User: What surface of the target does this minibinder cover?

The target, an N-acetyltransferase: MTIQYLEGKHRFYVPGLAGEPDVAEVTFQREGDNIGIIDHIYVNPNYRGQGIAEHLFELAVEKLKQEGRKIIPVCSYAKVQFERKTHLQHLLVKE

The starting binder: QRLTYVEMPRLANRAFNLYPYRLRRLGPDASPEIRRAAEELRRKLERFEAAAEALLADYGYAEVPPEEERRLRREVRELRAEVARLEERARRQ

Structure prediction before any mutation:
Amino acid sequence: MTIQYLEGKHRFYVPGLAGEPDVAEVTFQREGDNIGIIDHIYVNPNYRGQGIAEHLFELAVEKLKQEGRKIIPVCSYAKVQFERKTHLQHLLVKE
Amino acid sequence: QRLTYVEMPRLANRAFNLYPYRLRRLGPDASPEIRRAAEELRRKLERFEAAAEALLADYGYAEVPPEEERRLRREVRELRAEVARLEERARRQ
């Protein structure tokens, strides 16, 4: 079964089977015209090990990048991803 | 109504991640009064985190009793409002 990723206004998510709750999401907030905050990533434990969290992270980063935003990762998963993926670090908001 | 198992972690994680970040953003440039209020609110967030983690230990968010779910929702809503008010006070300086 192919994992389906859907876009919302402030998130990307994986829907559940028909009539079931969503299985996973990444959420982000927009601050002004120039900043995006990735504040939450969740994957239902029964769906771990399939790369879902990483793909959701990538979708959020690409969306915020396409909007011309620098990124503040505030959840632990997103922070670790930016630490590991040095090619994305130019997108971080600098202190 | 009941939060889904995606919405429940979202609610809790905002209190753990987003609101502490917003408070840290106030710190270096804030007046002593604002910094004191931010520290008090940070302690509230820490107490909330400990209580919520104890309730949610097995990550069975959809299995949280309805009364506890309502309490968590109410507490997060109140914490969000307190953070927003403090941010507004800080901007008015």
């Amino acid at each position: 079964m192919t994992i389906q990723y859907l876009e919302g206004k402030h998130r990307f998510y994986v829907p559940g089977l028909a009539g079931e709750p969503d299985v996973a999401e990444v959420t982000f907030q927009r601050e002004g015209d120039n900043i995006g905050i990735i504040d939450h990533i969740y994957v239902n434990p029964n769906y771990r090990g399939q790369g879902i969290a990483e793909h959701l992270f990538e979708l959020a980063v690409e969306k915020l990048k396409q909007e011309g935003r620098k990124i503040i990762p505030v959840c632990s998963y997103a922070k670790v991803q930016f630490e590991r993926k040095t090619h994305l670090q130019h997108l971080l908001v600098k202190e | 109504q009941r939060l889904t198992y995606v919405e429940m972690p979202r609610l809790a994680n905002r209190a753990f991640n987003l609101y502490p970040y917003r408070l840290r953003r106030l710190g270096p440039d804030a007046s002593p009064e604002i910094r004191r209020a931010a520290e008090e609110l940070r302690r509230k967030l820490e107490r909330f985190e400990a209580a919520a983690e104890a309730l949610l230990a097995d990550y069975g968010y959809a299995e949280v009793p309805p009364e506890e779910e309502r309490r968590l929702r109410r507490e997060v809503r109140e914490l969000r409002a307190e953070v927003a008010r403090l941010e507004e006070r800080a901007r008015r300086q």

Reply: It covers a set of strands and their neighboring loops, mainly with its first helix. At one end, binder Y5, V6 and P9 sit against the patch around target P21, V23 and Y42. In the middle, binder R10 pairs with target E25, and binder N13 meets target H40. At the far end, binder Y21 rests on target I37, I72 and V74, while binder R25 pairs with target E31.

Every structure and binding outcome here is computed, not measured. Each variant is compared with the template, the best design up to that point.

User: In which direction do the binder swaps N13R and L18N push binding?

Reply: Sharply downward, by prediction. In the template, N13 hydrogen-bonds to target H40 and L18 lies against target D39. The variant has no reliable pose. Arginine may crowd the first site, or asparagine may cover the second poorly, but the two effects cannot be separated.

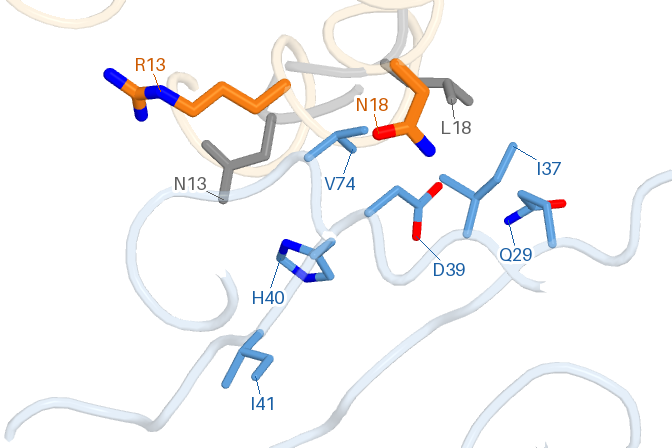
N13R and L18N overlaid on the template's pose near target D39 and H40, with old side chains gray, new ones orange and target residues blue. Each close-up shows one of several predicted models, with close polar atoms joined by dashes; some don't hold up in repeat predictions, and the text doesn't count them.

User: Does L18F strengthen binding?

Reply: No, predicted binding gets weaker. Leucine touches target D39, whereas the phenylalanine variant cannot be placed with confidence. A rigid, wholly nonpolar ring may be a poor neighbor for that acidic side chain.

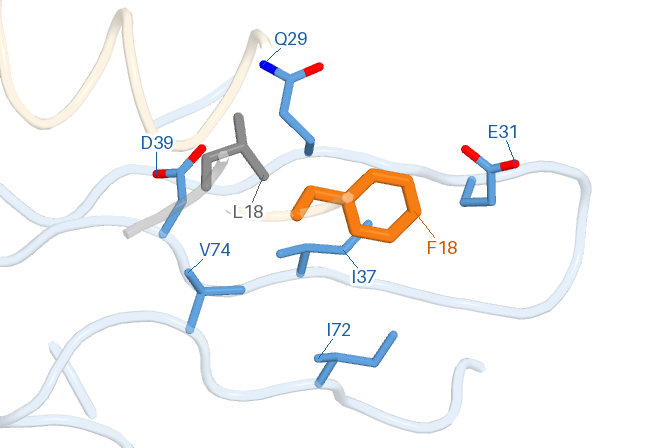
L18F beside target Q29, I37 and D39.

User: True or false: P9D with Y59D would favor binding.

Reply: False; the pair is expected to disfavor it. P9 rests on target Y42, while Y59, in the binder's second helix, has no lasting target contact. No dependable pose emerges. A charge against the aromatic ring could be costly, as could aspartate's poor fit in helices.

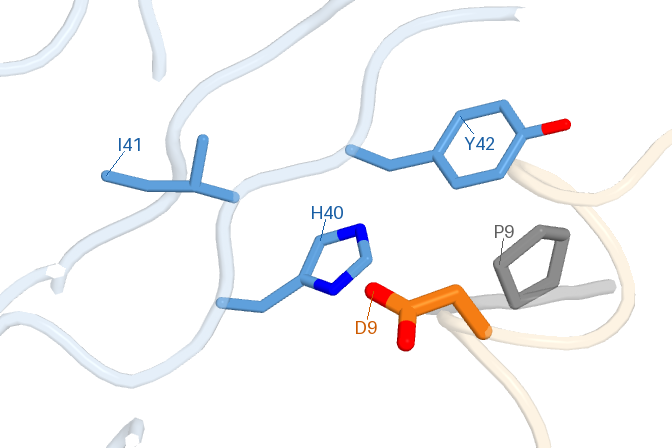
P9D overlaid on the template's pose, with target H40, I41 and Y42.

User: Would V6T hurt how this binder sticks?

Reply: Yes, it's predicted to hurt badly. V6 nestles among target D22, V23, E25 and Y42, and with threonine the docking becomes uncertain. The swap trades a methyl for a hydroxyl at nearly the same size, which suggests that this spot needs a nonpolar group.

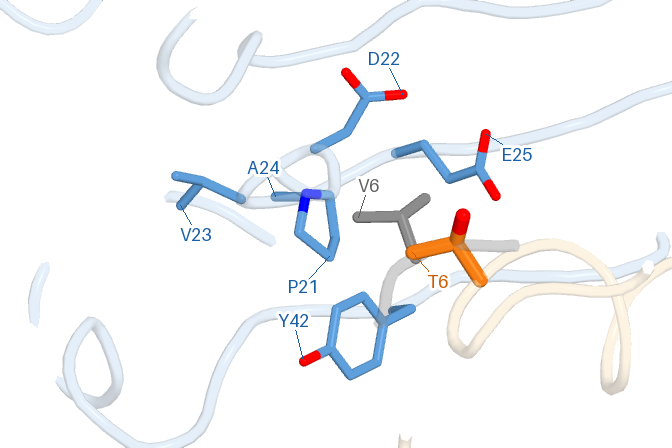
V6T among target D22, V23, E25 and Y42.

User: What's the effect of P9N?

Reply: Positive, as modelled, and this variant becomes the template. Asparagine lies on target Y42 just as proline does. Elsewhere, binder Y61 reaches target P45, while binder Y5 loses some packing and binder N13 loses its hydrogen bond to target H40. The contacts offer no clear explanation, though replacing proline may ease strain in the helix.

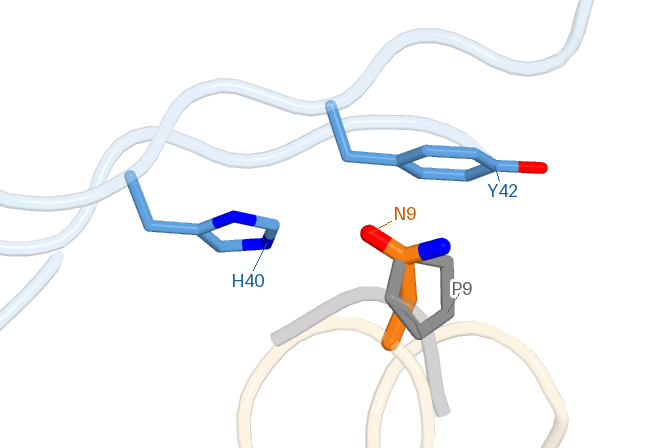
P9N next to target H40 and Y42.

User: In which direction does F16R push binding?

Reply: Upward, in the prediction, so R16 is carried forward too. Neither residue holds a steady contact with the target. Nearby, binder R14 gains a salt bridge to target D39 and binder N13 regains its bond to target H40, although binder N17 and Y21 each give up a contact. Any benefit seems indirect, perhaps from putting a positive, water-friendly group near an acidic surface.

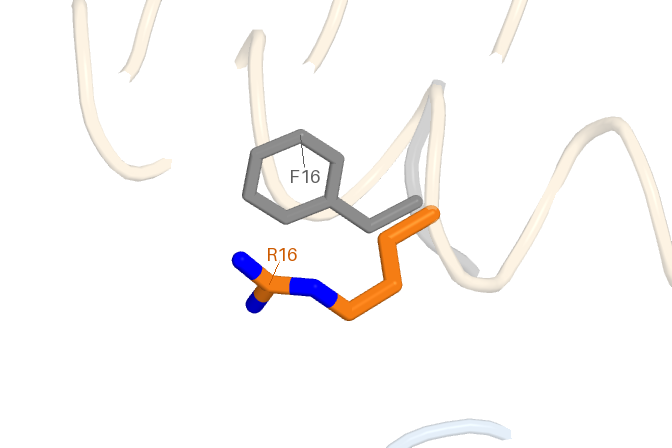
F16R on the binder, with no target residue close enough to draw.

User: Does R25Y strengthen binding?

Reply: No, computed binding gets much weaker. R25 forms a salt bridge with target E31, which neutral tyrosine cannot do, and the variant finds no convincing pose. That charge pair probably secures this end of the helix.

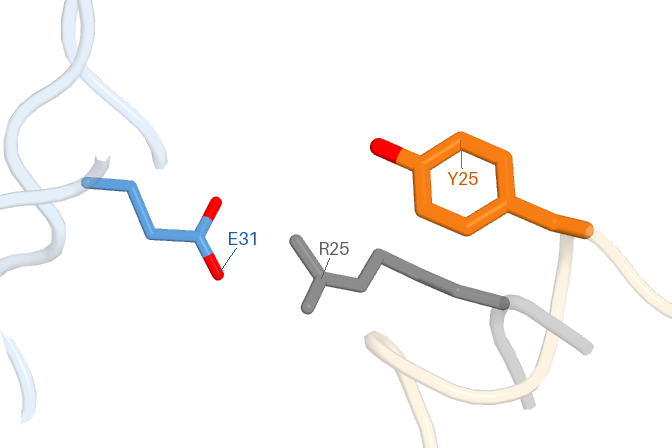
R25Y overlaid on the template's pose beside target E31.

User: True or false: relative to the template, N9H with L18Y would favor binding.

Reply: True, by prediction, and both swaps join the template. H9 keeps the contact with target Y42, and Y18 covers target Q29, I37 and D39 as leucine does. Binder Y5 gains a hydrogen bond to the backbone of target D22, and binder V6 and Y21 add packing, while R14 loses its salt bridge.

Histidine may offer the target's tyrosine a broader face. At binder position 18, a hydroxyl could suit the partly polar patch better than phenylalanine's bare ring. Neither swap is tested alone, so neither can claim the gain.

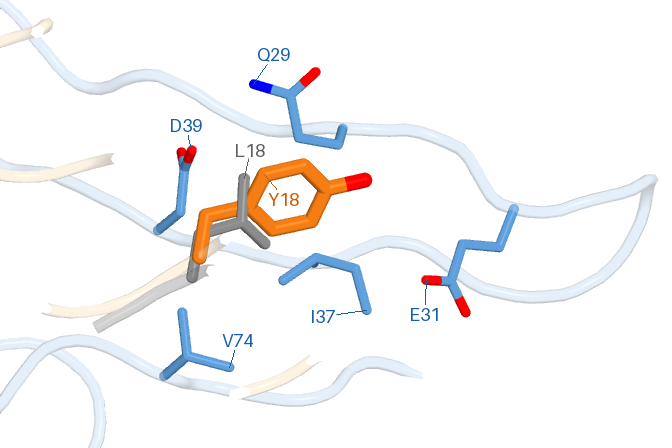
L18Y against target Q29, I37 and D39.

User: Would H9A hurt how the binder sticks?

Reply: Yes, the expected loss is large. Alanine still touches target Y42, and binder R14 even recovers its salt bridge to target D39. Simply making contact is apparently not enough: a methyl group presumably covers too little of the ring compared with histidine.

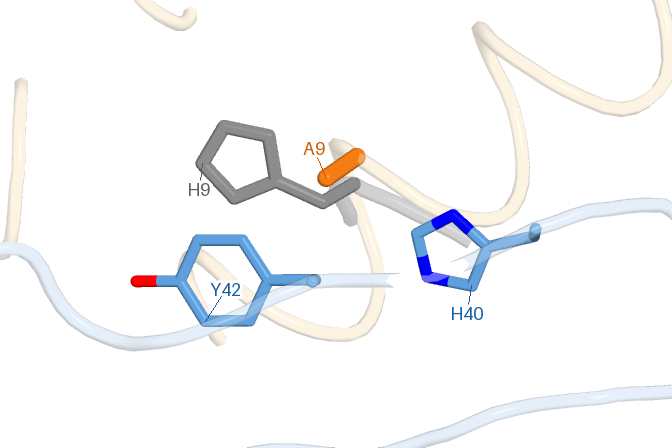
H9A facing target H40 and Y42.

User: What's the effect of R14Y?

Reply: Negative, and strongly so in the prediction. R14 only grazes target Q29 and D39, whereas tyrosine presses against D39 and hydrogen-bonds to it. But the binder shifts, and its T4 and Y5 come away from target P21. The local gain seems to cost the helix its fit elsewhere.

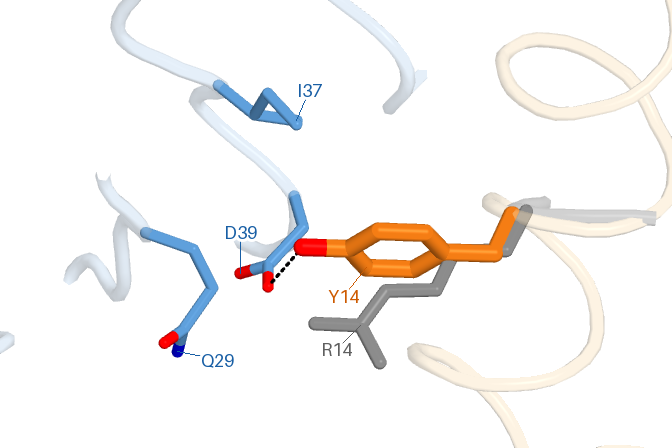
R14Y near target Q29, I37 and D39, with the old binder overlaid on the new pose.

User: Which way does Y21H push binding?

Reply: Nowhere; predicted binding stays about level, and the template keeps Y21. Both rings hydrogen-bond to target E31 and rest on target I37, I72 and V74. Histidine appears able to do both jobs.

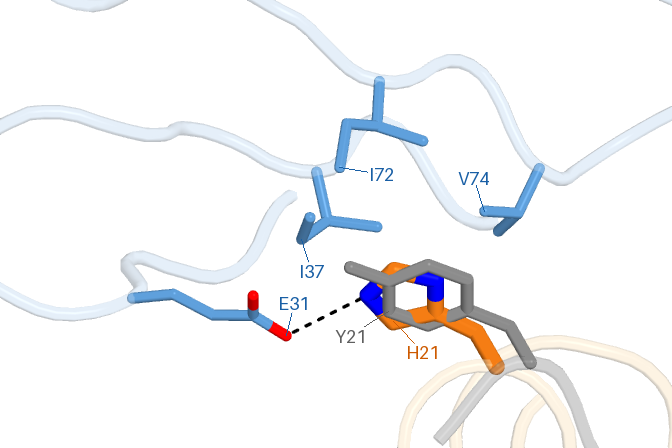
Y21H among target E31, I37, I72 and V74.

User: Do N17D and Y61A together strengthen binding?

Reply: No, modelled binding gets weaker. D17 retains asparagine's contacts with target V74 and C75, but A61, in a binder loop, no longer reaches target N44. Binder Y5 also loses its hydrogen bonds to target D22 and N44. The cause could be a charge beside nonpolar residues, the missing ring, or both.

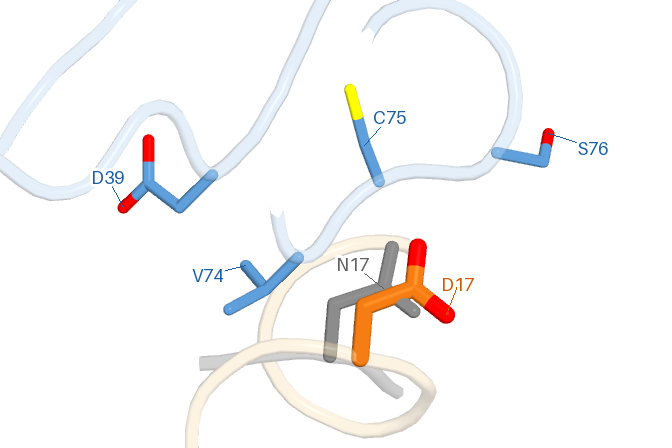
N17D near target D39, V74 and C75.

User: True or false: Y5F would favor binding.

Reply: False; it is predicted to disfavor it. Y5 touches target P21, Y42 and N44, and hydrogen-bonds to N44 and the backbone of D22. Phenylalanine keeps only the Y42 contact, and binder V6 slips off target V23. The hydroxyl likely holds the ring against these target loops.

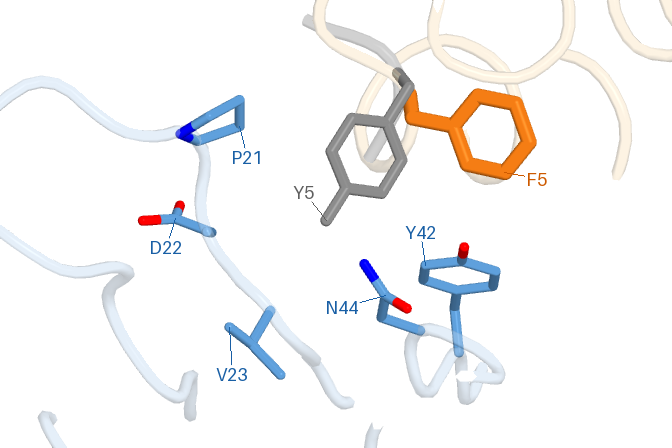
Y5F with target P21, D22, Y42 and N44.

User: Would R14V with Y61F hurt binding?

Reply: Yes, it's predicted to hurt a great deal. In the template, R14 merely brushes target Q29 and D39, and Y61 leans on target N44. The variant has no trustworthy pose, and those modest contacts don't explain so large a drop. Valine's low helix preference, the lost charge or the lost hydroxyl might contribute.

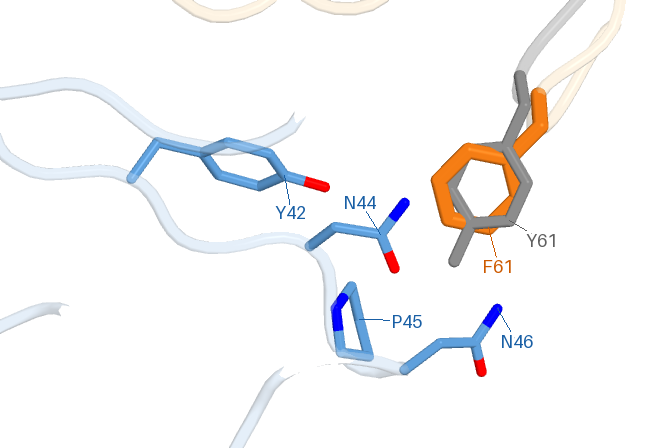
Y61F overlaid on the template's pose near target Y42, N44 and P45.

User: What's the effect of Y5R with N13A?

Reply: Neutral, as computed, so the template stands. R5 gives up tyrosine's hydrogen bonds and only skims target Y42, while A13 still touches target H40. Binder N17 gains a bond to the backbone of target D39, and binder Y61 leaves target N44. Helix-friendly alanine might offset a loss at position 5, but the contacts don't settle it.

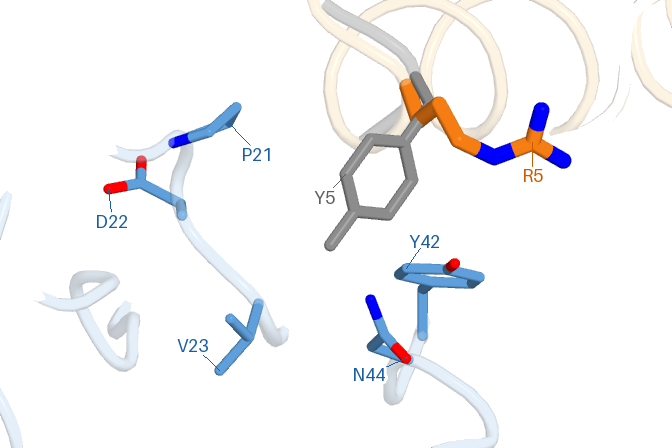
Y5R near target P21, D22, Y42 and N44.

User: In which direction do N13L and Y21I push binding?

Reply: Steeply downward, according to the prediction. N13 sits on target H40, and Y21 both bonds to target E31 and covers the hydrophobic patch beside it. The variant's placement is unresolved. Isoleucine lacks the ring and the hydrogen bond that tyrosine and histidine share, though leucine at position 13 could also be responsible.

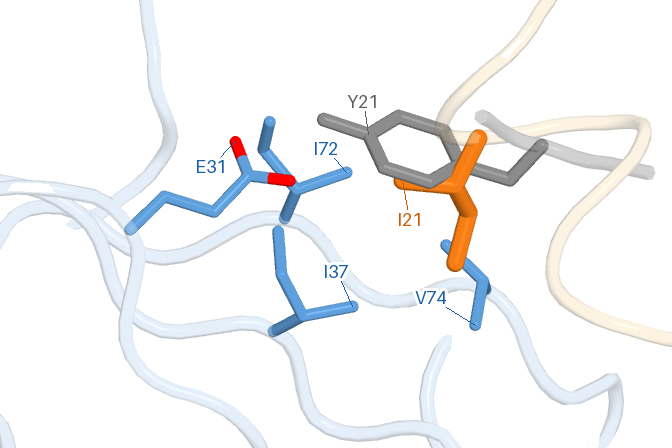
Y21I overlaid on the template's pose, with target E31, I37, I72 and V74.

User: Which design ranks highest overall?

Reply: The one carrying P9H, F16R and L18Y relative to the start. Its predicted binding is far better than the starting binder's, and its interface is modelled with confidence.

Its sequence: QRLTYVEMHRLANRARNYYPYRLRRLGPDASPEIRRAAEELRRKLERFEAAAEALLADYGYAEVPPEEERRLRREVRELRAEVARLEERARRQ

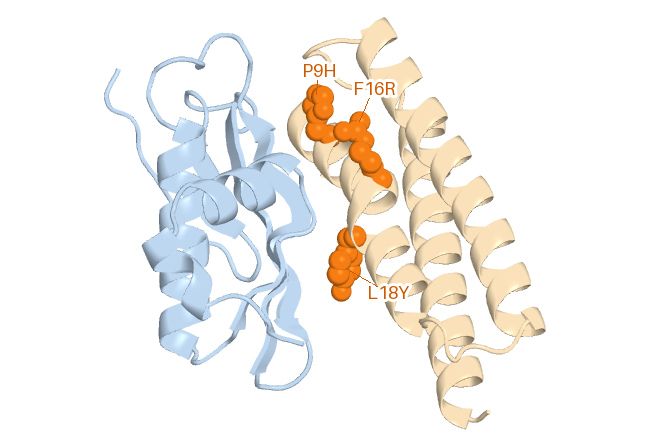
The whole final complex, with the target pale blue, the binder pale orange and the changed side chains H9, R16 and Y18 as orange spheres.

User: So what does this target want from a binder?

Reply: The predictions favor a helix held at both ends. At one end, they prefer nonpolar V6 against target V23 and Y42, and histidine at binder position 9 over that same tyrosine. At binder position 5, hydrogen-bonding tyrosine beats phenylalanine, although arginine is tolerated alongside N13A.

At the other end, they favor a hydrogen-bonding ring at binder position 21, tyrosine or histidine, over target I37, I72 and V74, with binder R25 paired to target E31. In between, the best design keeps R10 paired with target E25, places Y18 across target Q29, I37 and D39, and has arginines at 14 and 16 despite their scant contact.

The predictions disfavor threonine at binder position 6, alanine at 9, phenylalanine at 18 and trading the charge at 25 for tyrosine. They also warn against tyrosine at 14, which gains a hydrogen bond but shifts the rest of the helix.